Engineer: The target is a BON domain-containing protein from an Armatimonadota bacterium.

Target sequence: MGYQKGGGAEADLVELVEESLLEDEQVRSQWIEVSREEGVIYLRGRAPNARAREAATRAAARVPGVHAVVNELEIRP

Starting nanobody, numbered sequentially along the chain: QVQLQESGGGLVQPGGSLRLSCAASGRTSRYTPMGWFRQAPGKGREFVASIRLKDGITDYTDSVKGRFTISRDNAKNTMYLQMNNLKPEDTATYYCARSDFIGSSRDEEPYIHWGQGTQVTVSS

This is the structural model for those sequences.
């Protein structure tokens, strides 16, 4: 039985996703709120087009610890 | 819950200076912006300045550029607005605000969390 205290990557997962989004030039200017339920990341807000919305999903999905991305961004050109 | 509390407002003569503080509590992210808005009597609330703390990127409305400086002390979770060379048209209630969204905007829509406001009065 492994009692492991502290140090959950899950405590930082939203910020890691936020960092990944800000590093992507297609994504970092979009209005994106990041939230999570366990390892599932939810993206809400606005994207200017489908390509940018899809870029946000890819940027979130590549973060270690993310099991799924639910992209709820509205397309607002 | 995010809570924001402004302080530092007051009465000052034209050309004077004030430093506003905004203490934040609750969950905060360095990747979403914080900002200052102001509302003069009988007018709508307008954007003044914003800062994104991770990279220090700032934005200012044109009328305050060069006179106001936004900054943050991460250790104290406190944002500041240094206001120099104050003018009567700067008279307003100043509000600090925080967005839950990573993008920057001068619109107030993405700013979900607001303080109660602090009064700045510039009079001769």
């Amino acid at each position: 039985m492994g009692y492991q205290k502290g140090g959950g990557a899950e405590a930082d997962l939203v910020e890691l996703v936020e960092e990944s989004l800000l590093e992507d030039e297609q994504v970092r200017s979009q209005w994106i709120e990041v939230s999570r339920e366990e390892g599932v990341i939810y993206l809400r807000g606005r994207a200017p087009n489908a390509r940018a919305r899809e870029a946000a999903t890819r940027a979130a999905a590549r973060v270690p610890g993310v099991h799924a991305v639910v992209n709820e961004l509205e397309i607002r050109p | 819950q995010v809570q924001l509390q402004e302080s530092g407002g007051g009465l000052v003569q034209p050309g004077g200076s004030l430093r506003l503080s905004c203490a934040a509590s609750g969950r905060t992210s360095r990747y979403t912006p914080m900002g200052w808005f102001r509302q003069a009597p009988g007018k709508g609330r307008e954007f003044v300045a914003s800062i994104r703390l991770k990279d220090g990127i700032t934005d200012y409305t044109d009328s305050v550029k060069g006179r106001f400086t936004i900054s943050r002390d991460n250790a104290k979770n406190t944002m500041y607005l240094q206001m120099n060379n104050l003018k009567p048209e700067d008279t307003a209630t100043y509000y600090c605000a925080r967005s839950d969204f990573i993008g920057s905007s001068r619109d107030e829509e993405p700013y979900i969390h607001w303080g109660q406001g602090t009064q700045v009065t510039v009079s001769s």

Analyst: All structures and binding outcomes here are computer predictions, not measurements.

Engineer: What does Thr32Ser/Asp100Leu do to the nanobody?

Analyst: Predicted affinity is lower than in the starting design, which stays the parent. Thr32 in CDR1 only grazes the target's Glu18, while Asp100 in CDR3 sits near the similarly charged target Glu33. Leucine would remove that repulsion, but the design has no reliable pose, so contacts cannot explain the loss.

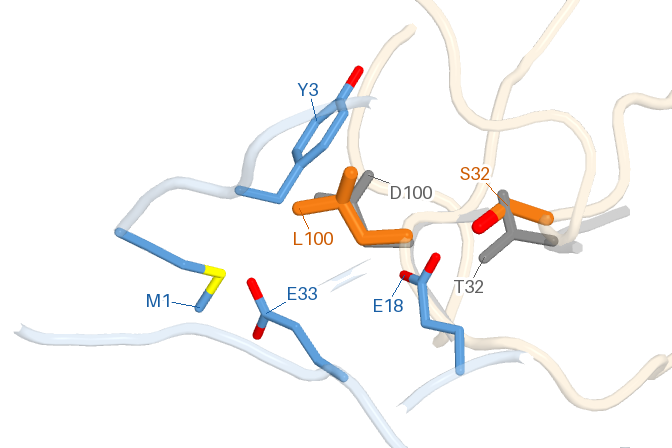
Thr32Ser/Asp100Leu near target Glu18 and Glu33, with old side chains in gray, new ones in orange and target residues in blue. The close-ups each come from a single predicted structure, whose polar contacts are dashed; the text goes by what most predictions agree on, which may be fewer bonds.

Engineer: How about Ser29Tyr/Tyr31Phe/Phe101Ser?

Analyst: It scores below the parent. In CDR1, Ser29 hydrogen-bonds to target Glu18, and Tyr31 lies against the target helix at Glu15, Glu18, Glu19 and Leu22. In CDR3, Phe101 covers the target strand at Trp31, Ile32 and Glu33. The new placement is uncertain, though serine could hardly replace that ring's surface.

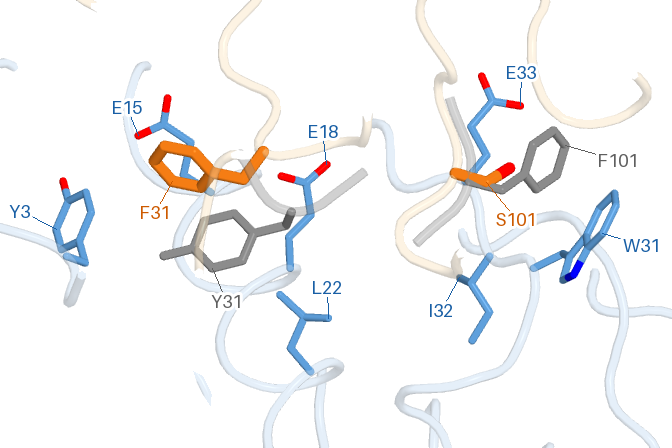
Tyr31Phe and Phe101Ser with target Glu15, Glu18, Leu22, Trp31, Ile32 and Glu33.

Engineer: And Thr28Arg/Phe101Trp?

Analyst: Predicted affinity is much lower, and the binder finds no convincing position. Thr28 in CDR1 has no lasting target contact to lose. Tryptophan keeps position 101 aromatic but may be too bulky for its site on the strand, although the arginine could also contribute.

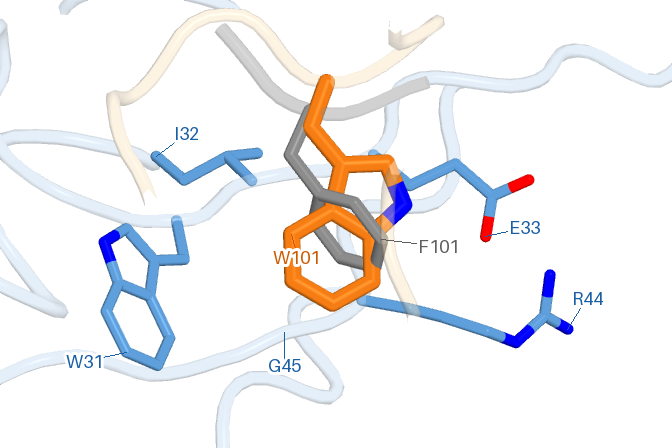
Phe101Trp beside target Trp31, Ile32, Glu33, Arg44 and Gly45.

Engineer: What happens with Thr28Arg/Tyr31Glu?

Analyst: The modelled interface deteriorates. Glutamate replaces the binder's Tyr31 ring with a negative charge where the parent faces three target glutamates. Repulsion and lost packing are plausible, but there is no dependable pose to confirm either.

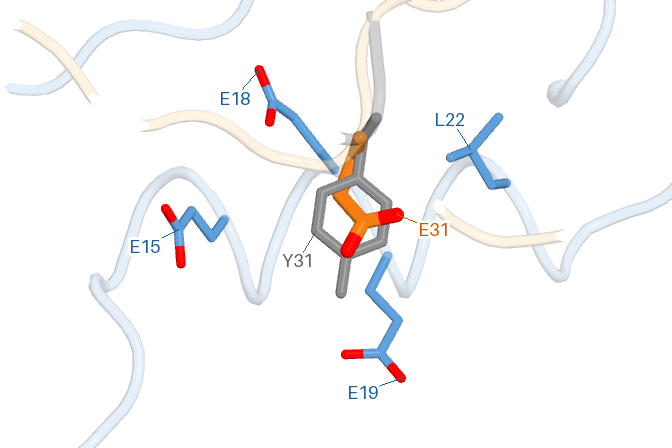
Tyr31Glu with target Glu15, Glu18, Glu19 and Leu22.

Engineer: How does Tyr31His/Ile102Val/Glu109Asp fare?

Analyst: It is a poorer predicted binder, with no settled pose. In the parent's CDR3, Ile102 nestles among target Glu18, Leu21, Leu22 and Ile32, and forms a backbone hydrogen bond with Ile32. Glu109 touches target Trp31 and makes a salt bridge with Arg46. All three replacements are smaller, so any might fall short of its partners.

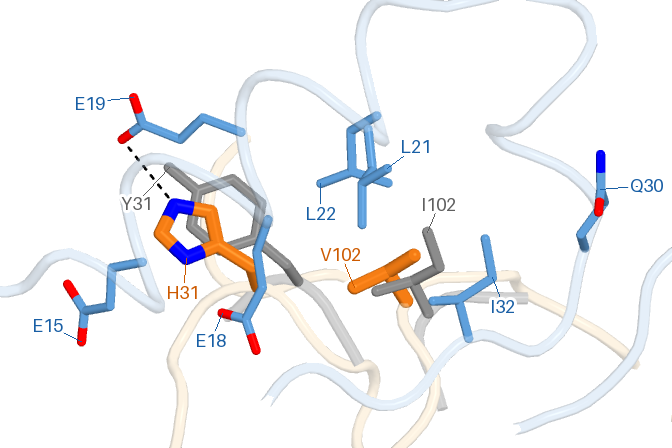
Tyr31His and Ile102Val among target Glu15, Glu18, Glu19, Leu21, Leu22 and Ile32.

Engineer: What about Asp100Glu/Phe101Arg?

Analyst: This scores far below the parent. Glutamate retains the negative charge that lies near target Glu33, and arginine swaps a flat hydrophobic ring for a flexible, charged chain. Losing the ring's packing may matter, but the complex is too uncertain to separate the two effects.

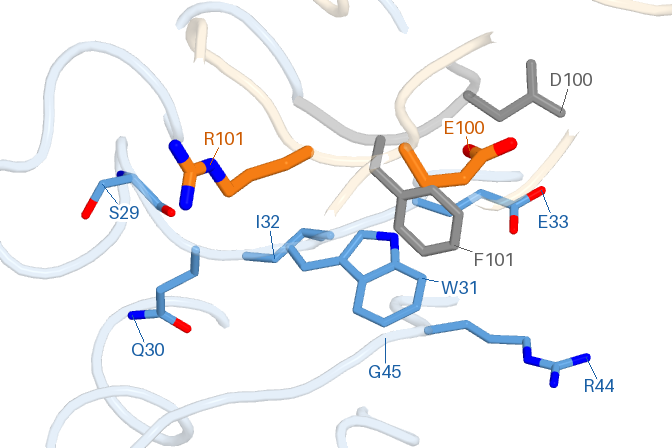
Asp100Glu/Phe101Arg near target Trp31, Ile32, Glu33 and Arg44.

Engineer: Where does Glu109Asp/Pro110Val land?

Analyst: The pair is predicted to be deleterious. Both original CDR3 residues rest against target Trp31. Aspartate may be too short to reach target Arg46, and removing proline may loosen the loop. Without a trustworthy pose, both remain guesses.

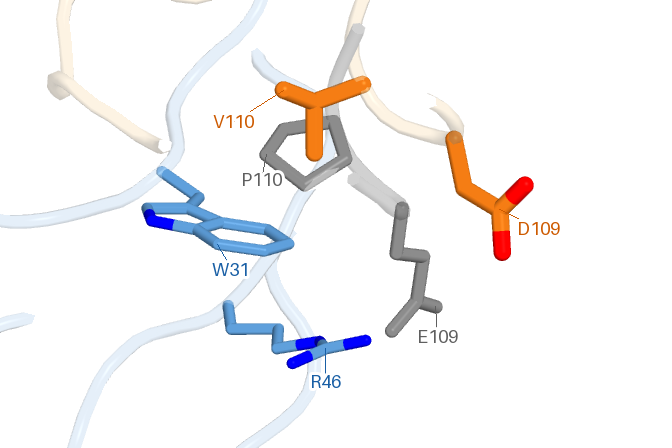
Glu109Asp/Pro110Val beside target Trp31 and Arg46.

Engineer: What comes of Lys54Ser/Ser105Glu?

Analyst: The modelled interface improves, and this design becomes the parent. Lys54 in CDR2 only brushes target Glu19 beforehand, and Ser105 in CDR3 leans on target Trp31, yet neither replacement keeps a stable contact. Elsewhere, the binder's Tyr31 gains a hydrogen bond to Glu19, while Arg52 loses its packing against target Leu22 and Gly103 its backbone bond to target Gln30. The benefit may be indirect, from the loops settling differently.

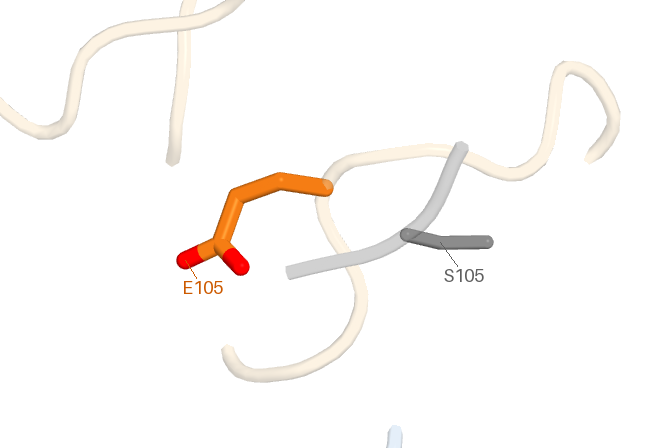
Ser105Glu, with the old binder laid onto the new pose and no target residue close enough to draw.

Engineer: On that parent, what does Thr32Ser/Arg52Phe/Phe101Arg do?

Analyst: Predicted affinity drops sharply, and no clear pose emerges. Thr32 and the CDR2 residue Arg52 have only glancing contacts, with target Glu18 and Leu22 respectively. Phe101 now reaches target Gly45 as well as the strand, so its removal is the likeliest cause, though it is not isolated.

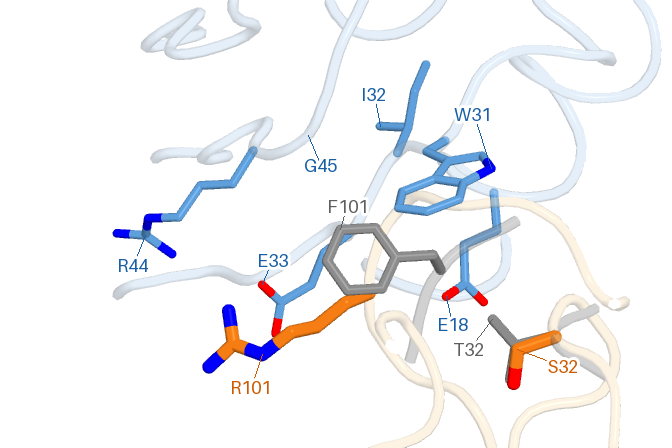
Thr32Ser and Phe101Arg laid onto the parent's pose, near target Glu18, Trp31, Ile32, Glu33 and Gly45.

Engineer: How does Ser29Lys/Tyr31Ile compare?

Analyst: It scores below the parent. Lys29 gives up serine's hydrogen bond to target Glu18 and merely skims Glu15. Ile31 still meets target Glu18, Glu19 and Leu22, but loses the Glu15 contact and has no hydroxyl to bond with Glu19. The binder's Arg30 gains a salt bridge to Glu18, apparently too little to compensate.

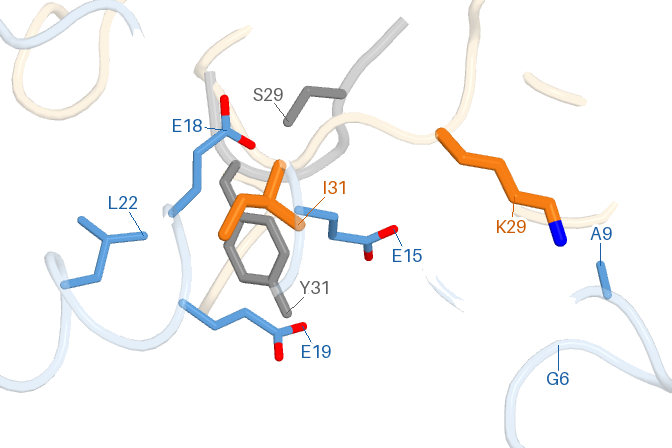
Ser29Lys/Tyr31Ile with target Glu15, Glu18, Glu19 and Leu22.

Engineer: And Phe101Asp/Ser104Gln?

Analyst: That is a much poorer predicted binder, with no reliable placement. In the parent, Ser104 in CDR3 touches target Trp31 and hydrogen-bonds to it, an arrangement the longer glutamine might disturb. Aspartate removes the Phe101 ring and would put a negative charge near target Glu33.

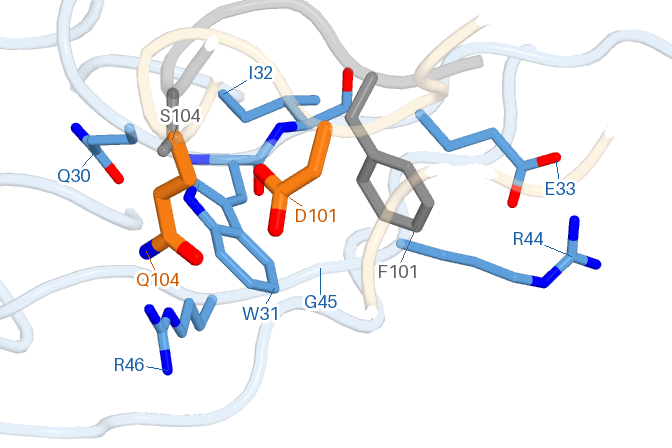
Phe101Asp/Ser104Gln laid onto the parent's pose, near target Trp31, Ile32, Glu33 and Gly45.

Engineer: What is the outcome for Arg52Trp/Pro110Tyr?

Analyst: The modelled interface deteriorates badly. Large aromatics replace a marginal contact with target Leu22 and proline's packing against target Trp31. Either could crowd the interface or reshape a loop, but the pose is too doubtful to tell which.

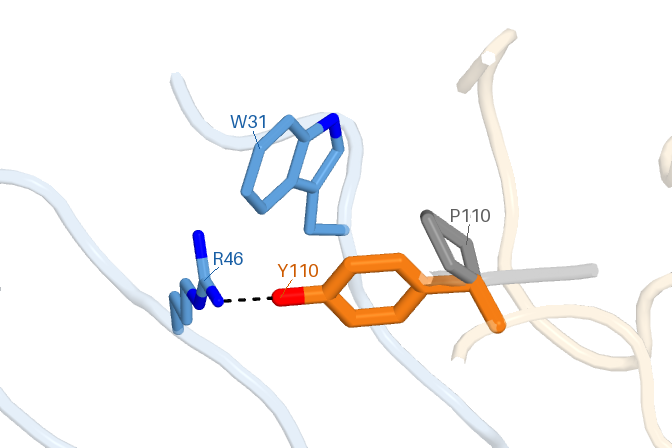
Pro110Tyr near target Trp31 and Arg46.

Engineer: What about Arg30Gly/Ser54Lys/Asp100Asn?

Analyst: Predicted affinity is higher, so all three carry into the new parent. Asn100 stays against target Glu33 without aspartate's repelling charge. The restored Lys54 forms a salt bridge with target Glu15, where serine had no steady partner. Gly30 in CDR1 keeps arginine's backbone hydrogen bond to Glu15, which needs no side chain. The binder's Ser29 shifts its hydrogen bond from Glu18 to Glu15, and Tyr31 adds a backbone bond to Glu18. A better charge match with this acidic surface is a reasonable explanation, though no single substitution can take the credit.

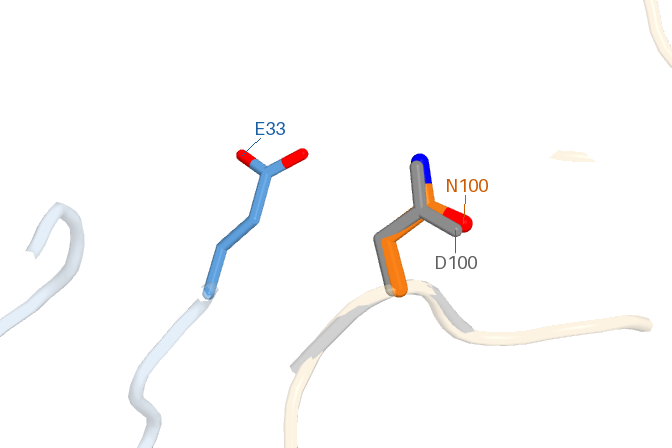
Asp100Asn beside target Glu33.

Engineer: How does Ile102Val/Ser104Lys/Glu109Arg do?

Analyst: It is predicted to be strongly deleterious. Val102 keeps the backbone bond to target Ile32 but no longer packs against Leu21 or Ile32. Lys104 loses serine's contact with target Trp31. Arg109 still touches Trp31, but turns the salt bridge with target Arg46 into a meeting of positive charges. The binder's Arg52 regains packing with Leu22, yet the thinner hydrophobic contact and new repulsion probably outweigh it.

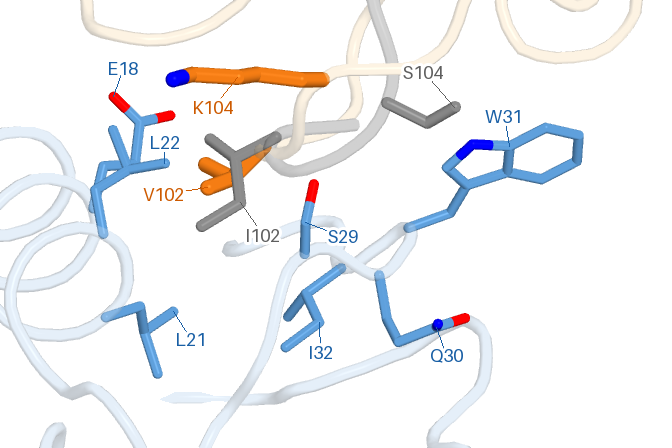
Ile102Val and Ser104Lys with target Glu18, Leu21, Leu22, Trp31 and Ile32.

Engineer: What does Asn100Thr/Pro110Phe give?

Analyst: A better predicted binder, which takes over as parent. Thr100 keeps the contact with target Glu33 and adds a hydrogen bond to it. Phe110 spans both Trp31 and Arg46 of the target, where proline reached only Trp31; an aromatic face suits both an indole ring and a guanidinium group. The binder's Asp107 gains a hydrogen bond to Trp31, while Glu109 stops packing there. Either substitution could drive the gain. The earlier loss with the similar Tyr110 may therefore reflect its hydroxyl, the accompanying Arg52Trp or the different parent.

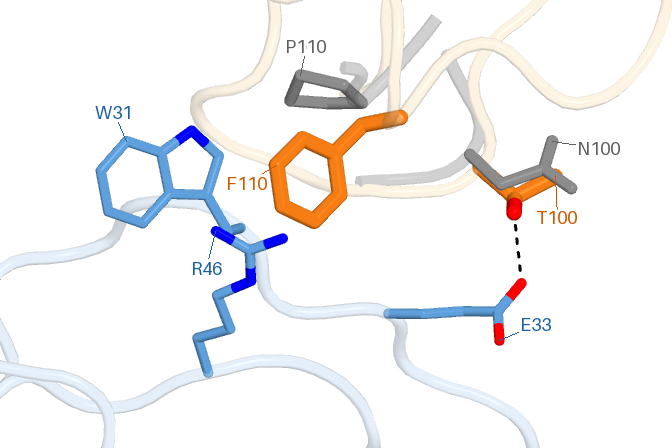
Asn100Thr/Pro110Phe with target Trp31, Glu33 and Arg46.

Engineer: And Tyr31Phe/Thr100Ile?

Analyst: Predicted affinity is far lower. Phe31 preserves the packing against the target helix and the backbone bond to Glu18, but loses the hydrogen bond to Glu19. Ile100 likewise touches target Glu33 without bonding to it, and the binder's Asp107 loses its packing against target Trp31. Both substitutions remove a hydroxyl facing a carboxylate, which suggests that packing alone serves these glutamates poorly.

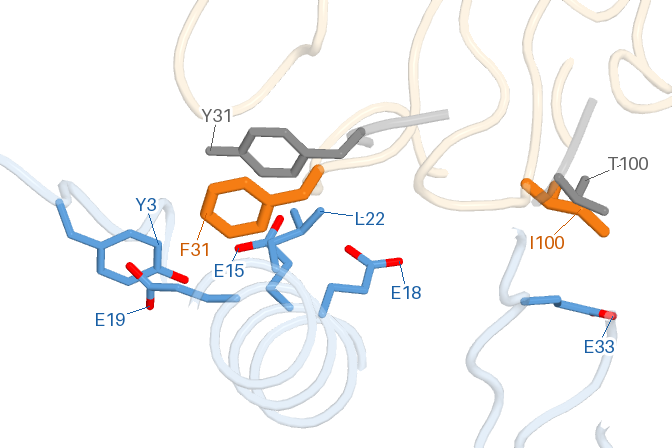
Tyr31Phe/Thr100Ile with target Glu18, Glu19, Leu22 and Glu33.

Engineer: What happens with Gly103Gln/Ile112Tyr?

Analyst: It scores well below the parent, with a large drop and no credible pose. In CDR3, Gly103 lies just within reach of target Ser29, Gln30 and Trp31, and Ile112 grazes target Glu33. Such light contacts explain little, though glycine may allow a backbone shape or close approach that glutamine cannot.

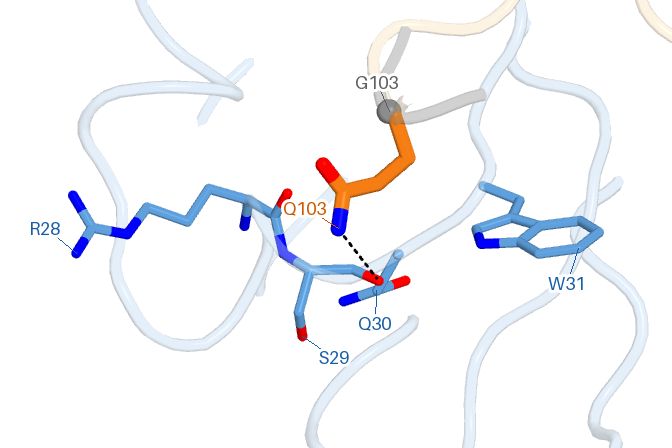
Gly103Gln near target Ser29, Gln30 and Trp31.

Engineer: How about Phe101Leu/Asp107Phe?

Analyst: The modelled interface deteriorates severely, leaving the binder's position unresolved. Leucine is hydrophobic but lacks the flat ring that lies over the target strand. Phenylalanine at 107 cannot make aspartate's side-chain hydrogen bond to target Trp31. Either loss could be responsible.

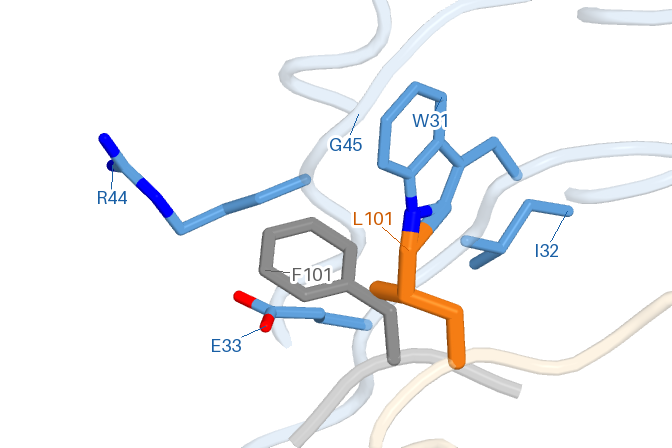
Phe101Leu beside target Trp31, Ile32, Glu33, Arg44 and Gly45.

Engineer: Which design is best overall?

Analyst: The current parent, which differs from the start by Arg30Gly/Asp100Thr/Ser105Glu/Pro110Phe, with Lys54 changed and then restored. It is a far better predicted binder than the starting nanobody, and its interface is modelled with confidence.

Its sequence is: QVQLQESGGGLVQPGGSLRLSCAASGRTSGYTPMGWFRQAPGKGREFVASIRLKDGITDYTDSVKGRFTISRDNAKNTMYLQMNNLKPEDTATYYCARSTFIGSERDEEFYIHWGQGTQVTVSS

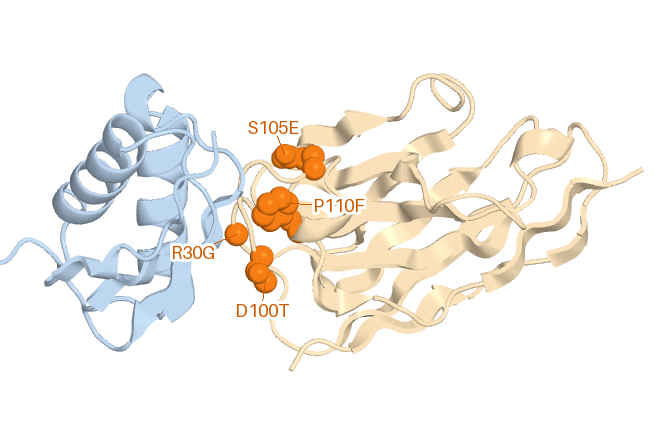
The final complex, with the target in pale blue, the binder in pale orange and side chains that differ from the start as orange spheres.

Engineer: What does this target want from a binder?

Analyst: The predictions favor a hydrophobic center with polar partners around it. The binder's Ile102 fits against target Leu21, Leu22 and Ile32 and bonds to the strand's backbone, while Phe101 covers Trp31, Ile32 and Glu33. Along the target's acidic helix, the favored residues are Tyr31, offering a ring to Leu22 and a hydroxyl to Glu19, and Lys54, pairing with Glu15. Position 30 contributes through its backbone.

Facing target Glu33, the predictions prefer a small, neutral hydrogen-bond donor such as Thr100. Around target Trp31 and Arg46, they favor an aromatic Phe110, a hydrogen-bonding Asp107 and an acidic Glu109.

They disfavor like charges opposite Glu33 or Arg46, removing the hydroxyls at binder positions 31 and 100, shortening Ile102, and replacing Phe101 or possibly Gly103. Every design changes several residues together, so these single-position preferences remain inferences.